A leucine in a loop of pectate lyase from Streptosporangium sits beside a tyrosine, close to an open strand edge. An 87-residue minibinder starts out with its fourth strand along that edge and the following loop draped over the leucine.

Target sequence: MGQVPHAAVVLEGLDEQQGENFGKLYRSCGNCSKQYQRNVVISNVVATTPGKVIAGINTNYGDTARLSSIRIVDDSSRKVVICGKYKGVTSGEPSHIGSGADGVNCLYSSSDISYS

Starting binder: VYILEGPDFEYPYESDDPNAVALARRVGDDLEVFVLVGDTLIIITHEDPGPPDVEIDPRAISRRPNPVPPRVRREARAHGLRVRRVR

All structures here are models, and every effect on binding is calculated from them rather than measured. Residues belong to the binder unless marked as the target's.

The first design changes Ser15 to Ile, in a loop resting on target Leu11, and Glu75 to Leu, in a helix grazing target Asn44. Predicted binding is reduced. The binder cannot be placed reliably, so contacts offer no explanation.

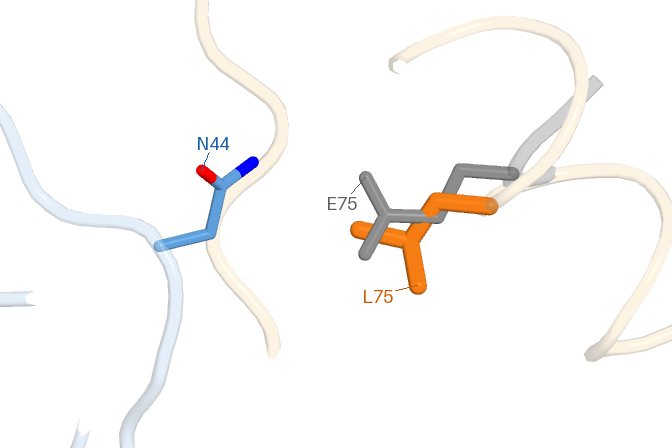
Glu75 to Leu near target Asn44, with the old side chain gray, the new one orange and target residues blue. Only one of the repeated predictions is pictured each time, with dashes for its possible hydrogen bonds; some don't hold up in repeat predictions, and the text doesn't count them.

Tyr13 lies against target Val9, while Asp53 touches target Cys32 and bonds to the backbone of target Cys29. Mutating Tyr13 to Phe and Asp53 to Gly is disfavored by the calculation. No dependable pose emerges; glycine may leave the loop too flexible.

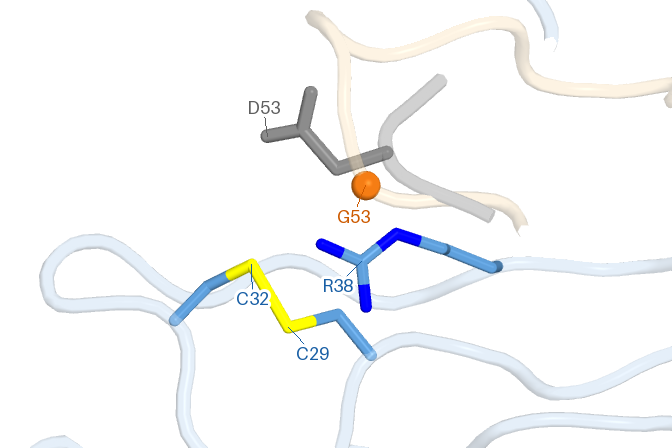
Asp53 to Gly, with target Cys29, Cys32 and Arg38.

Next, Asp53 to Pro joins Tyr11 to Phe and Pro52 to Asp, the latter two at positions skimming target Pro5 and Ala8, respectively. Predicted binding is improved, and this becomes the working design. Phe11 meets target Val4 and Pro5, Asp52 target Tyr36, and Pro53 target Val10. Closer packing and a stiffer loop may contribute, though Ile42 and Ile44 lose touch with target Leu25 and Tyr26.

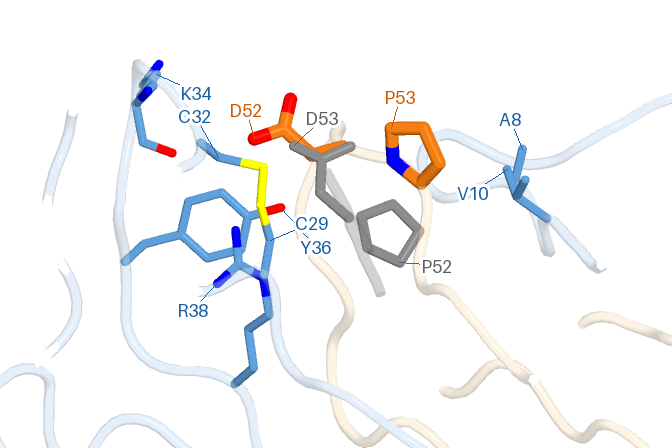
Asp53 to Pro and Pro52 to Asp, with target Val10, Cys32 and Tyr36.

Phe11 to Trp enlarges the ring on target Val4 and Pro5, and Ile43 to Ala trims a strand residue paired with target Ser43. The design is predicted to bind more weakly. Trp11 trades target Val4 for target Gln3, and Ala43 keeps the backbone bond. The ring may fit less well, or alanine may support the strand poorly.

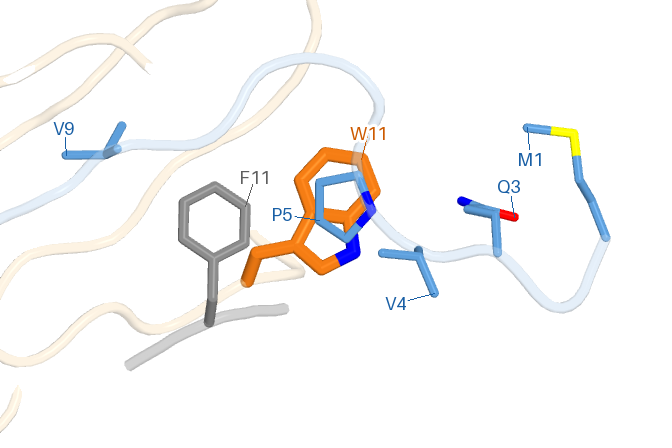
Phe11 to Trp, with target Gln3, Val4 and Pro5.

On the strand, Ile42 touches target Val45, and Glu47 pairs with target Asn39 while leaning on target Val41. Ile42 to Met and Glu47 to Ile come with Glu10 to Lys and Arg64 to Ser, both at positions without lasting contacts. Predicted binding is greatly reduced. The pose is uncertain, and the cause cannot be singled out.

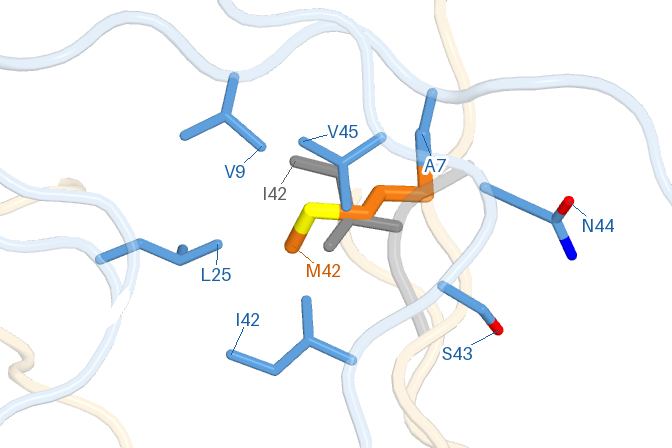
Ile42 to Met, with target Leu25 and Val45.

Another design combines Glu10 to Lys and Arg26 to Met, neither in steady contact, with Tyr13 to Glu and Leu31 to Gln, which replace residues on target Leu11 and Ala7. The calculation strongly disfavors it and finds no convincing placement. Polar groups may be poor partners for those nonpolar side chains.

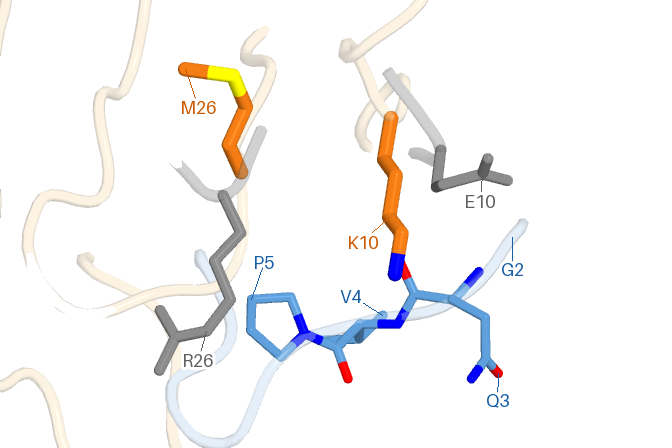
Glu10 to Lys and Arg26 to Met, overlaid on the earlier pose, with target Gln3, Val4 and Pro5.

Leu41 makes a backbone hydrogen bond to target Asn44, and Glu55 bonds to target Asn21 and Arg27. Leu41 to Arg and Glu55 to Asp are tried with Phe11 to Trp and, off the interface, Pro49 to Val. Predicted binding falls sharply. Without a reliable pose, the reason stays open.

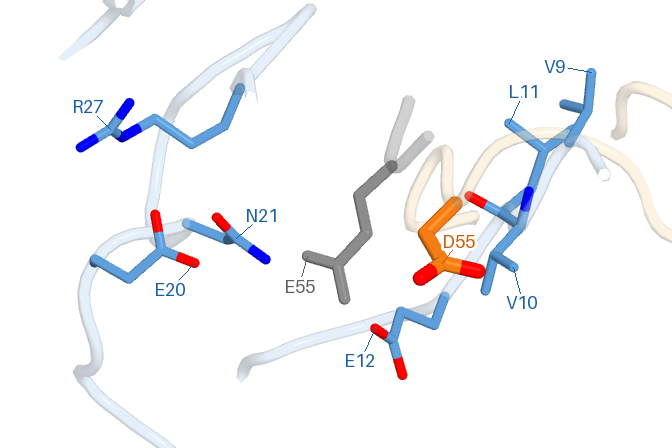
Glu55 to Asp, overlaid on the earlier pose, with target Glu12, Glu20, Asn21 and Arg27.

Ile61 to Val shortens a loop side chain lying on target Leu25 and Val45, while Asp48 to Asn neutralizes one with no steady partner. The pair is predicted to stabilize the complex and is kept. Val61 holds the same contacts, Ile56 gains a backbone bond with target Glu12, and Pro58 reaches target Leu11. The smaller residue may let the loop settle closer.

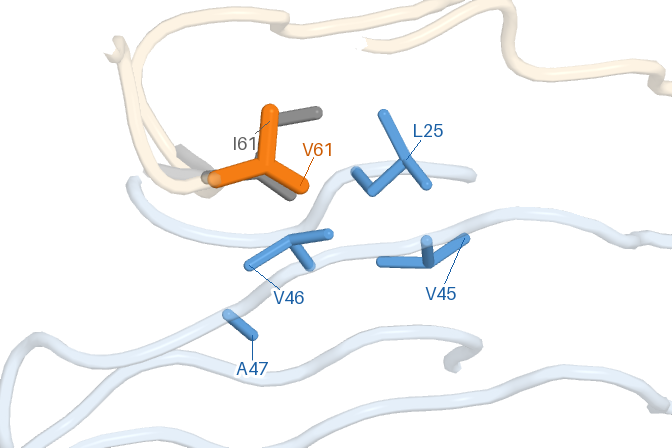
Ile61 to Val, with target Leu25 and Val45.

Val61 to Phe then enlarges that position, alongside His46 to Tyr on target Tyr26 and Val40, Phe11 to Leu at the fringe of target Val4 and Pro5, and Glu10 to Asp outside the contact area. Predicted binding is reduced. Tyr46 keeps the histidine's partners and Phe61 also reaches target Ala47 and Ile54, but Ser62 loses its backbone bond and packing with target Val46. The bulky ring may displace its neighbor.

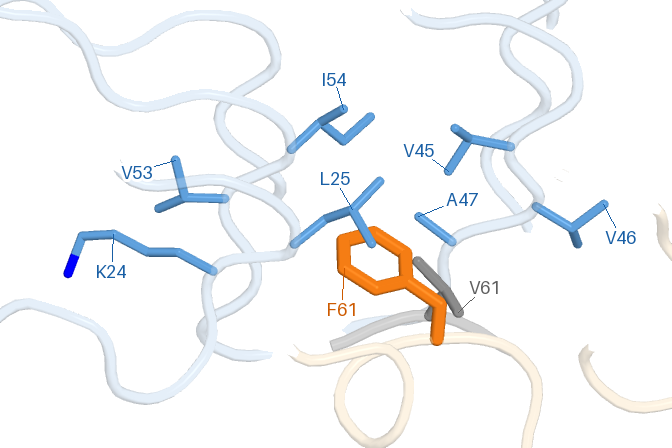
Val61 to Phe, with target Leu25, Val45, Ala47 and Ile54.

His46 to Glu revisits the site on target Tyr26 and Val40. With it come Thr45 to Val, paired with target Val41; Val54 to Pro, where the valine's backbone bonds to target Ala8 and Val10; and Ala22 to Ile, just touching target Leu11. The calculation favors this set, which enters the working design. The binder shifts: Glu46 forms a hydrogen bond to target Tyr26 and a salt bridge with target Arg38, replacing the bridge from Asp52. Pro54 rests on target Tyr26, and Ile44 on target Leu25 and Tyr26. Charge pairing and burial of the ring may both help.

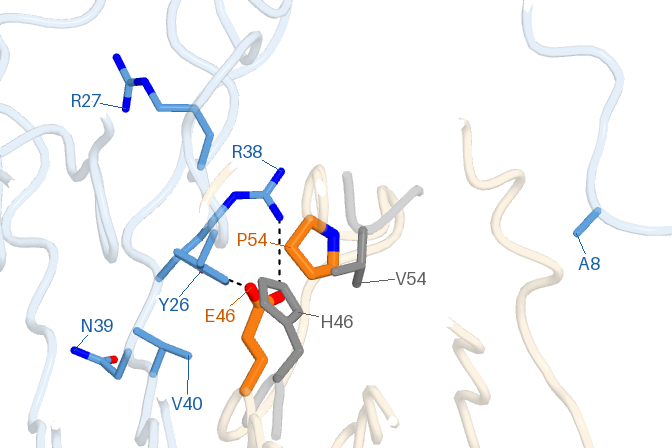
His46 to Glu and Val54 to Pro, with target Tyr26, Arg38 and Val40.

Val45 to Thr and Val61 to Ile restore the starting residues opposite target Val41 and Leu25. Weaker binding is predicted. Thr45 stays paired and Ile61 adds target Val45 and Ala47, but the pose moves, separating Asp57 from target Gly23 and Lys24, and Ala60 from target Leu25. Extra bulk at position 61 may again cost its neighbors their contacts.

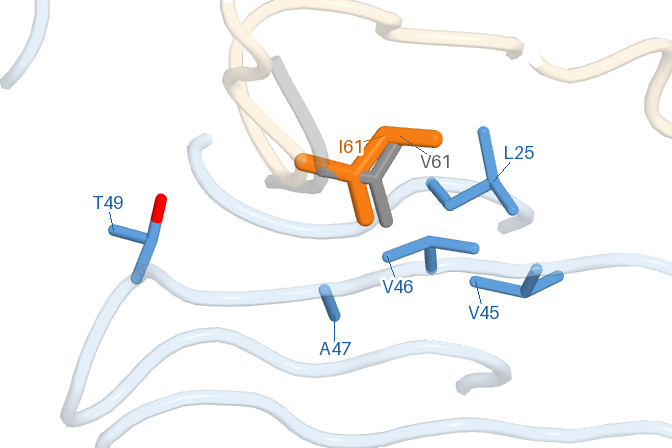
Val61 to Ile, with target Leu25, Val45 and Ala47.

Pro54 and Ile56 both cover target Tyr26, while Arg59 forms a salt bridge with target Asp15 and touches target Phe22. Pro54 to Val, Ile56 to Glu and Arg59 to Ile are combined with Leu41 to Arg beside target Asn44. They are predicted to destabilize the complex severely. No pose is trustworthy, but a charge against the tyrosine ring and the loss of a salt bridge are plausible costs.

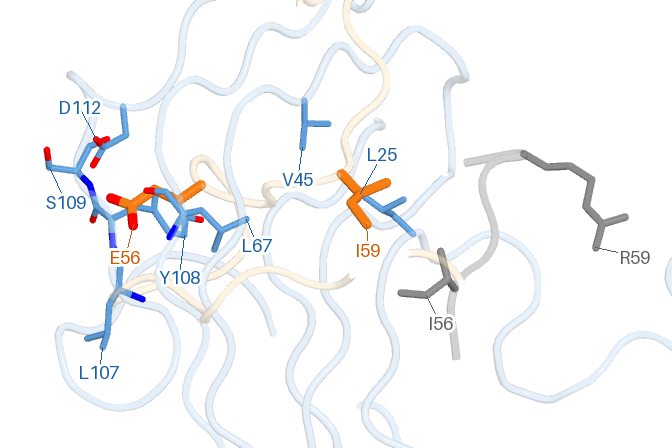
Arg59 to Ile and Ile56 to Glu, overlaid on the earlier pose, with target Leu25, Val45 and Tyr108.

Asp16 sits near the like-charged target Asp15, and Glu47 pairs with target Asn39. With Asp16 to Arg and Glu47 to Arg, the binder is predicted to bind more tightly, and both are carried forward. Arg16 finds no steady partner, Arg47 keeps the backbone bond, and Asp52 now touches target Cys32. Relief of repulsion may explain the gain, since neither arginine makes a salt bridge to the target.

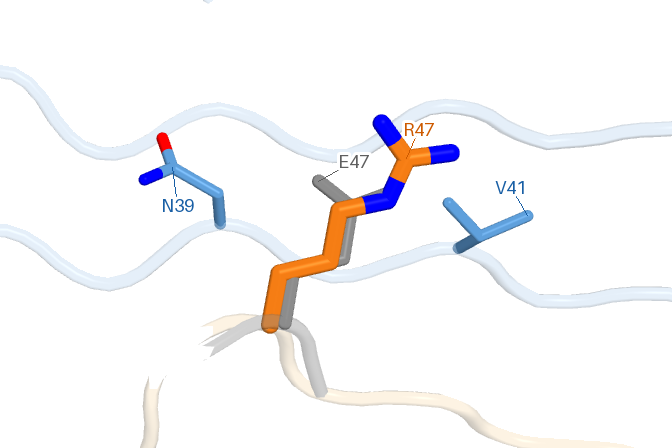
Glu47 to Arg, with target Asn39 and Val41.

Arg47 to Pro alters that same strand position, and Pro51 to Phe replaces a residue against target Tyr36. Predicted binding is much reduced. Phe51 makes a backbone bond to target Tyr36, but the binder moves, losing the pairing with target Asn39 and the Glu46 salt bridge. Proline has no amide hydrogen, which probably frays this end of the strand.

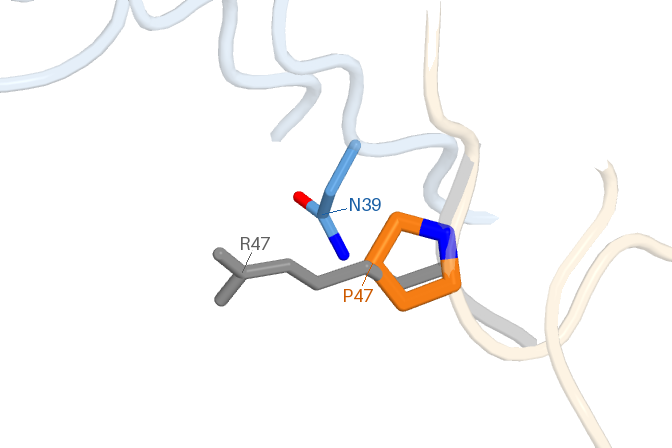
Arg47 to Pro beside target Asn39, with the old binder overlaid on the new pose.

Ile42 lies on target Leu25 and Val45, the binder's Val45 pairs with target Val41, Ile56 covers target Tyr26, and Ala60 nestles against target Gly23, Lys24 and Leu25. Together, Ile42 to Leu, Val45 to Tyr, Ile56 to Tyr and Ala60 to Asp are predicted to weaken binding greatly. The binder's position is unresolved; two large rings and a new charge may be too much for these close contacts.

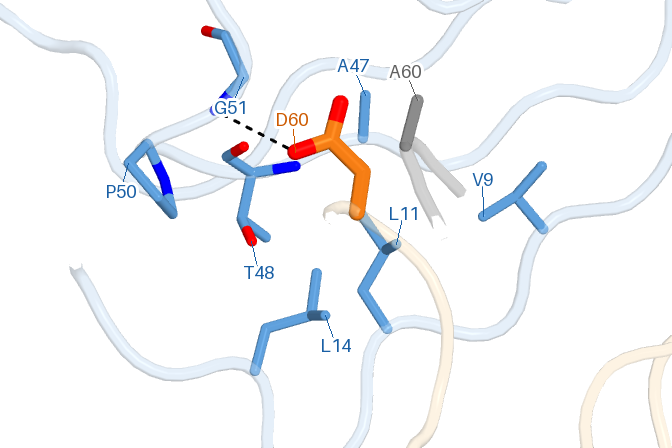
Ala60 to Asp, with target Leu11, Ala47 and Pro50.

In the loop, Pro58 only brushes target Leu25 and Ser62 has no regular partner. Pro58 to Leu with Ser62 to Pro is strongly disfavored by the calculation. Pro62 reaches target Val46 and Ala47, but in the altered pose Ile42 and Ala60 leave target Leu25. The new packing seems a poor exchange for covering the leucine.

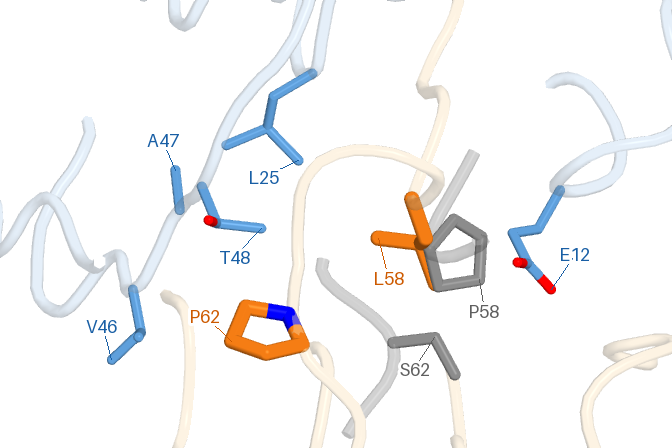
Ser62 to Pro and Pro58 to Leu near target Leu25, Val46 and Ala47, with the old binder overlaid on the new pose.

Ile42 to Glu puts a charge where the binder meets target Leu25 and Val45, and Arg47 to Met removes one opposite target Asn39. Predicted binding drops steeply. Met47 stays paired and adds packing on target Asn39 and Val41, but Glu42 exchanges target Leu25 for target Asn44, and Glu46 loses its salt bridge. A carboxylate probably suits the nonpolar patch badly.

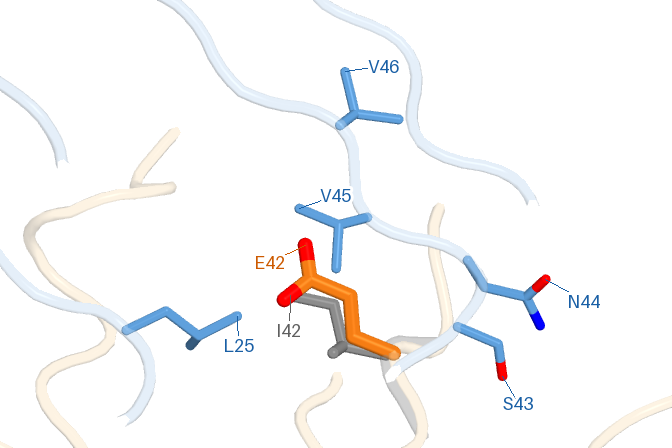
Ile42 to Glu near target Leu25, Asn44 and Val45, with the old binder overlaid on the new pose.

Ile43 to Leu, across from target Ser43, accompanies Ala20 to Leu and Ser62 to Pro, at positions lacking steady contacts. This design is predicted to bind far more weakly. Leu43 keeps its backbone bond and Pro62 meets target Val46 and Thr48, while a shift pulls Ile42 from target Leu25 and Glu46 from target Arg38. Both designs with Pro62 lose that Ile42 contact, so the proline is a suspect.

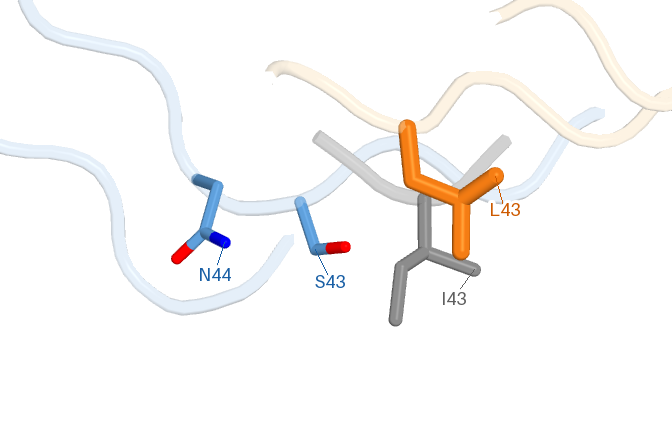
Ile43 to Leu, with target Ser43 and Asn44.

Leu41 to His and Val45 to Leu replace strand residues whose backbones bond to target Asn44 and Val41. The mutations are predicted to destabilize the complex markedly. Both bonds survive, but the binder moves: Asp52 gains a salt bridge with target Arg38, while Ile44 leaves target Leu25 and Glu46 no longer packs against the arginine. These side chains may help set how the strand sits.

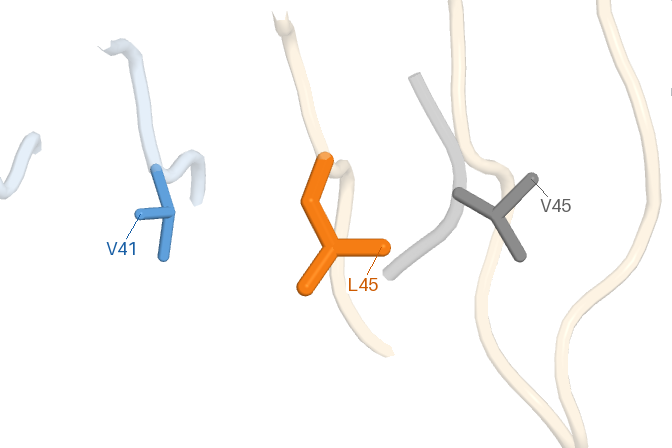
Val45 to Leu beside target Val41, with the old binder overlaid on the new pose.

The best design overall is the one completed by Asp16 to Arg and Glu47 to Arg. It also carries Tyr11 to Phe, Ala22 to Ile, Thr45 to Val, His46 to Glu, Asp48 to Asn, Pro52 to Asp, Asp53 to Pro, Val54 to Pro and Ile61 to Val. Its interface is modelled with confidence, and its predicted binding is greatly improved over the start.

Final binder: VYILEGPDFEFPYESRDPNAVILARRVGDDLEVFVLVGDTLIIIVERNPGPDPPEIDPRAVSRRPNPVPPRVRREARAHGLRVRRVR

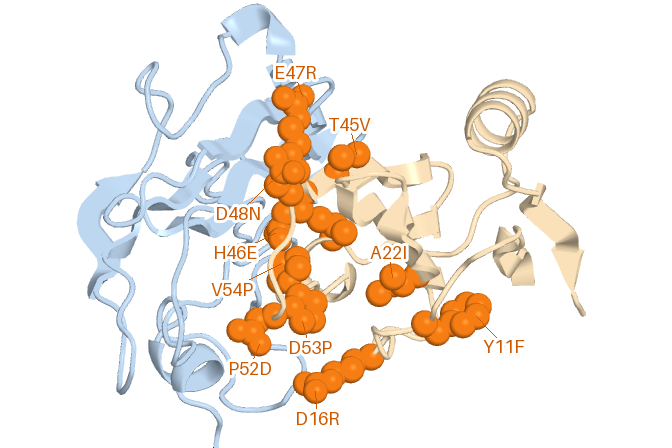
The final complex, with the target pale blue, the binder pale orange and side chains that differ from the start as orange spheres.

The predictions favor a binder strand, positions 41 to 47, hydrogen-bonded along target Asn39 to Asn44, with beta-branched residues at 42 to 45. They favor nonpolar cover for target Leu25 from Ile42, Ile44 and the compact Ala60 and Val61, and for target Tyr26 from Pro54 and Ile56. A glutamate at 46 can engage both target Tyr26 and Arg38, while acids at 16 and 47 appear better replaced. The changes to avoid are charges at 42, 56 or 60, proline at 47 or 62, and more bulk at 45 or 61, along with any new contact gained by pulling residues off target Leu25. Since every mutation comes with others, the preference at each single position remains an inference.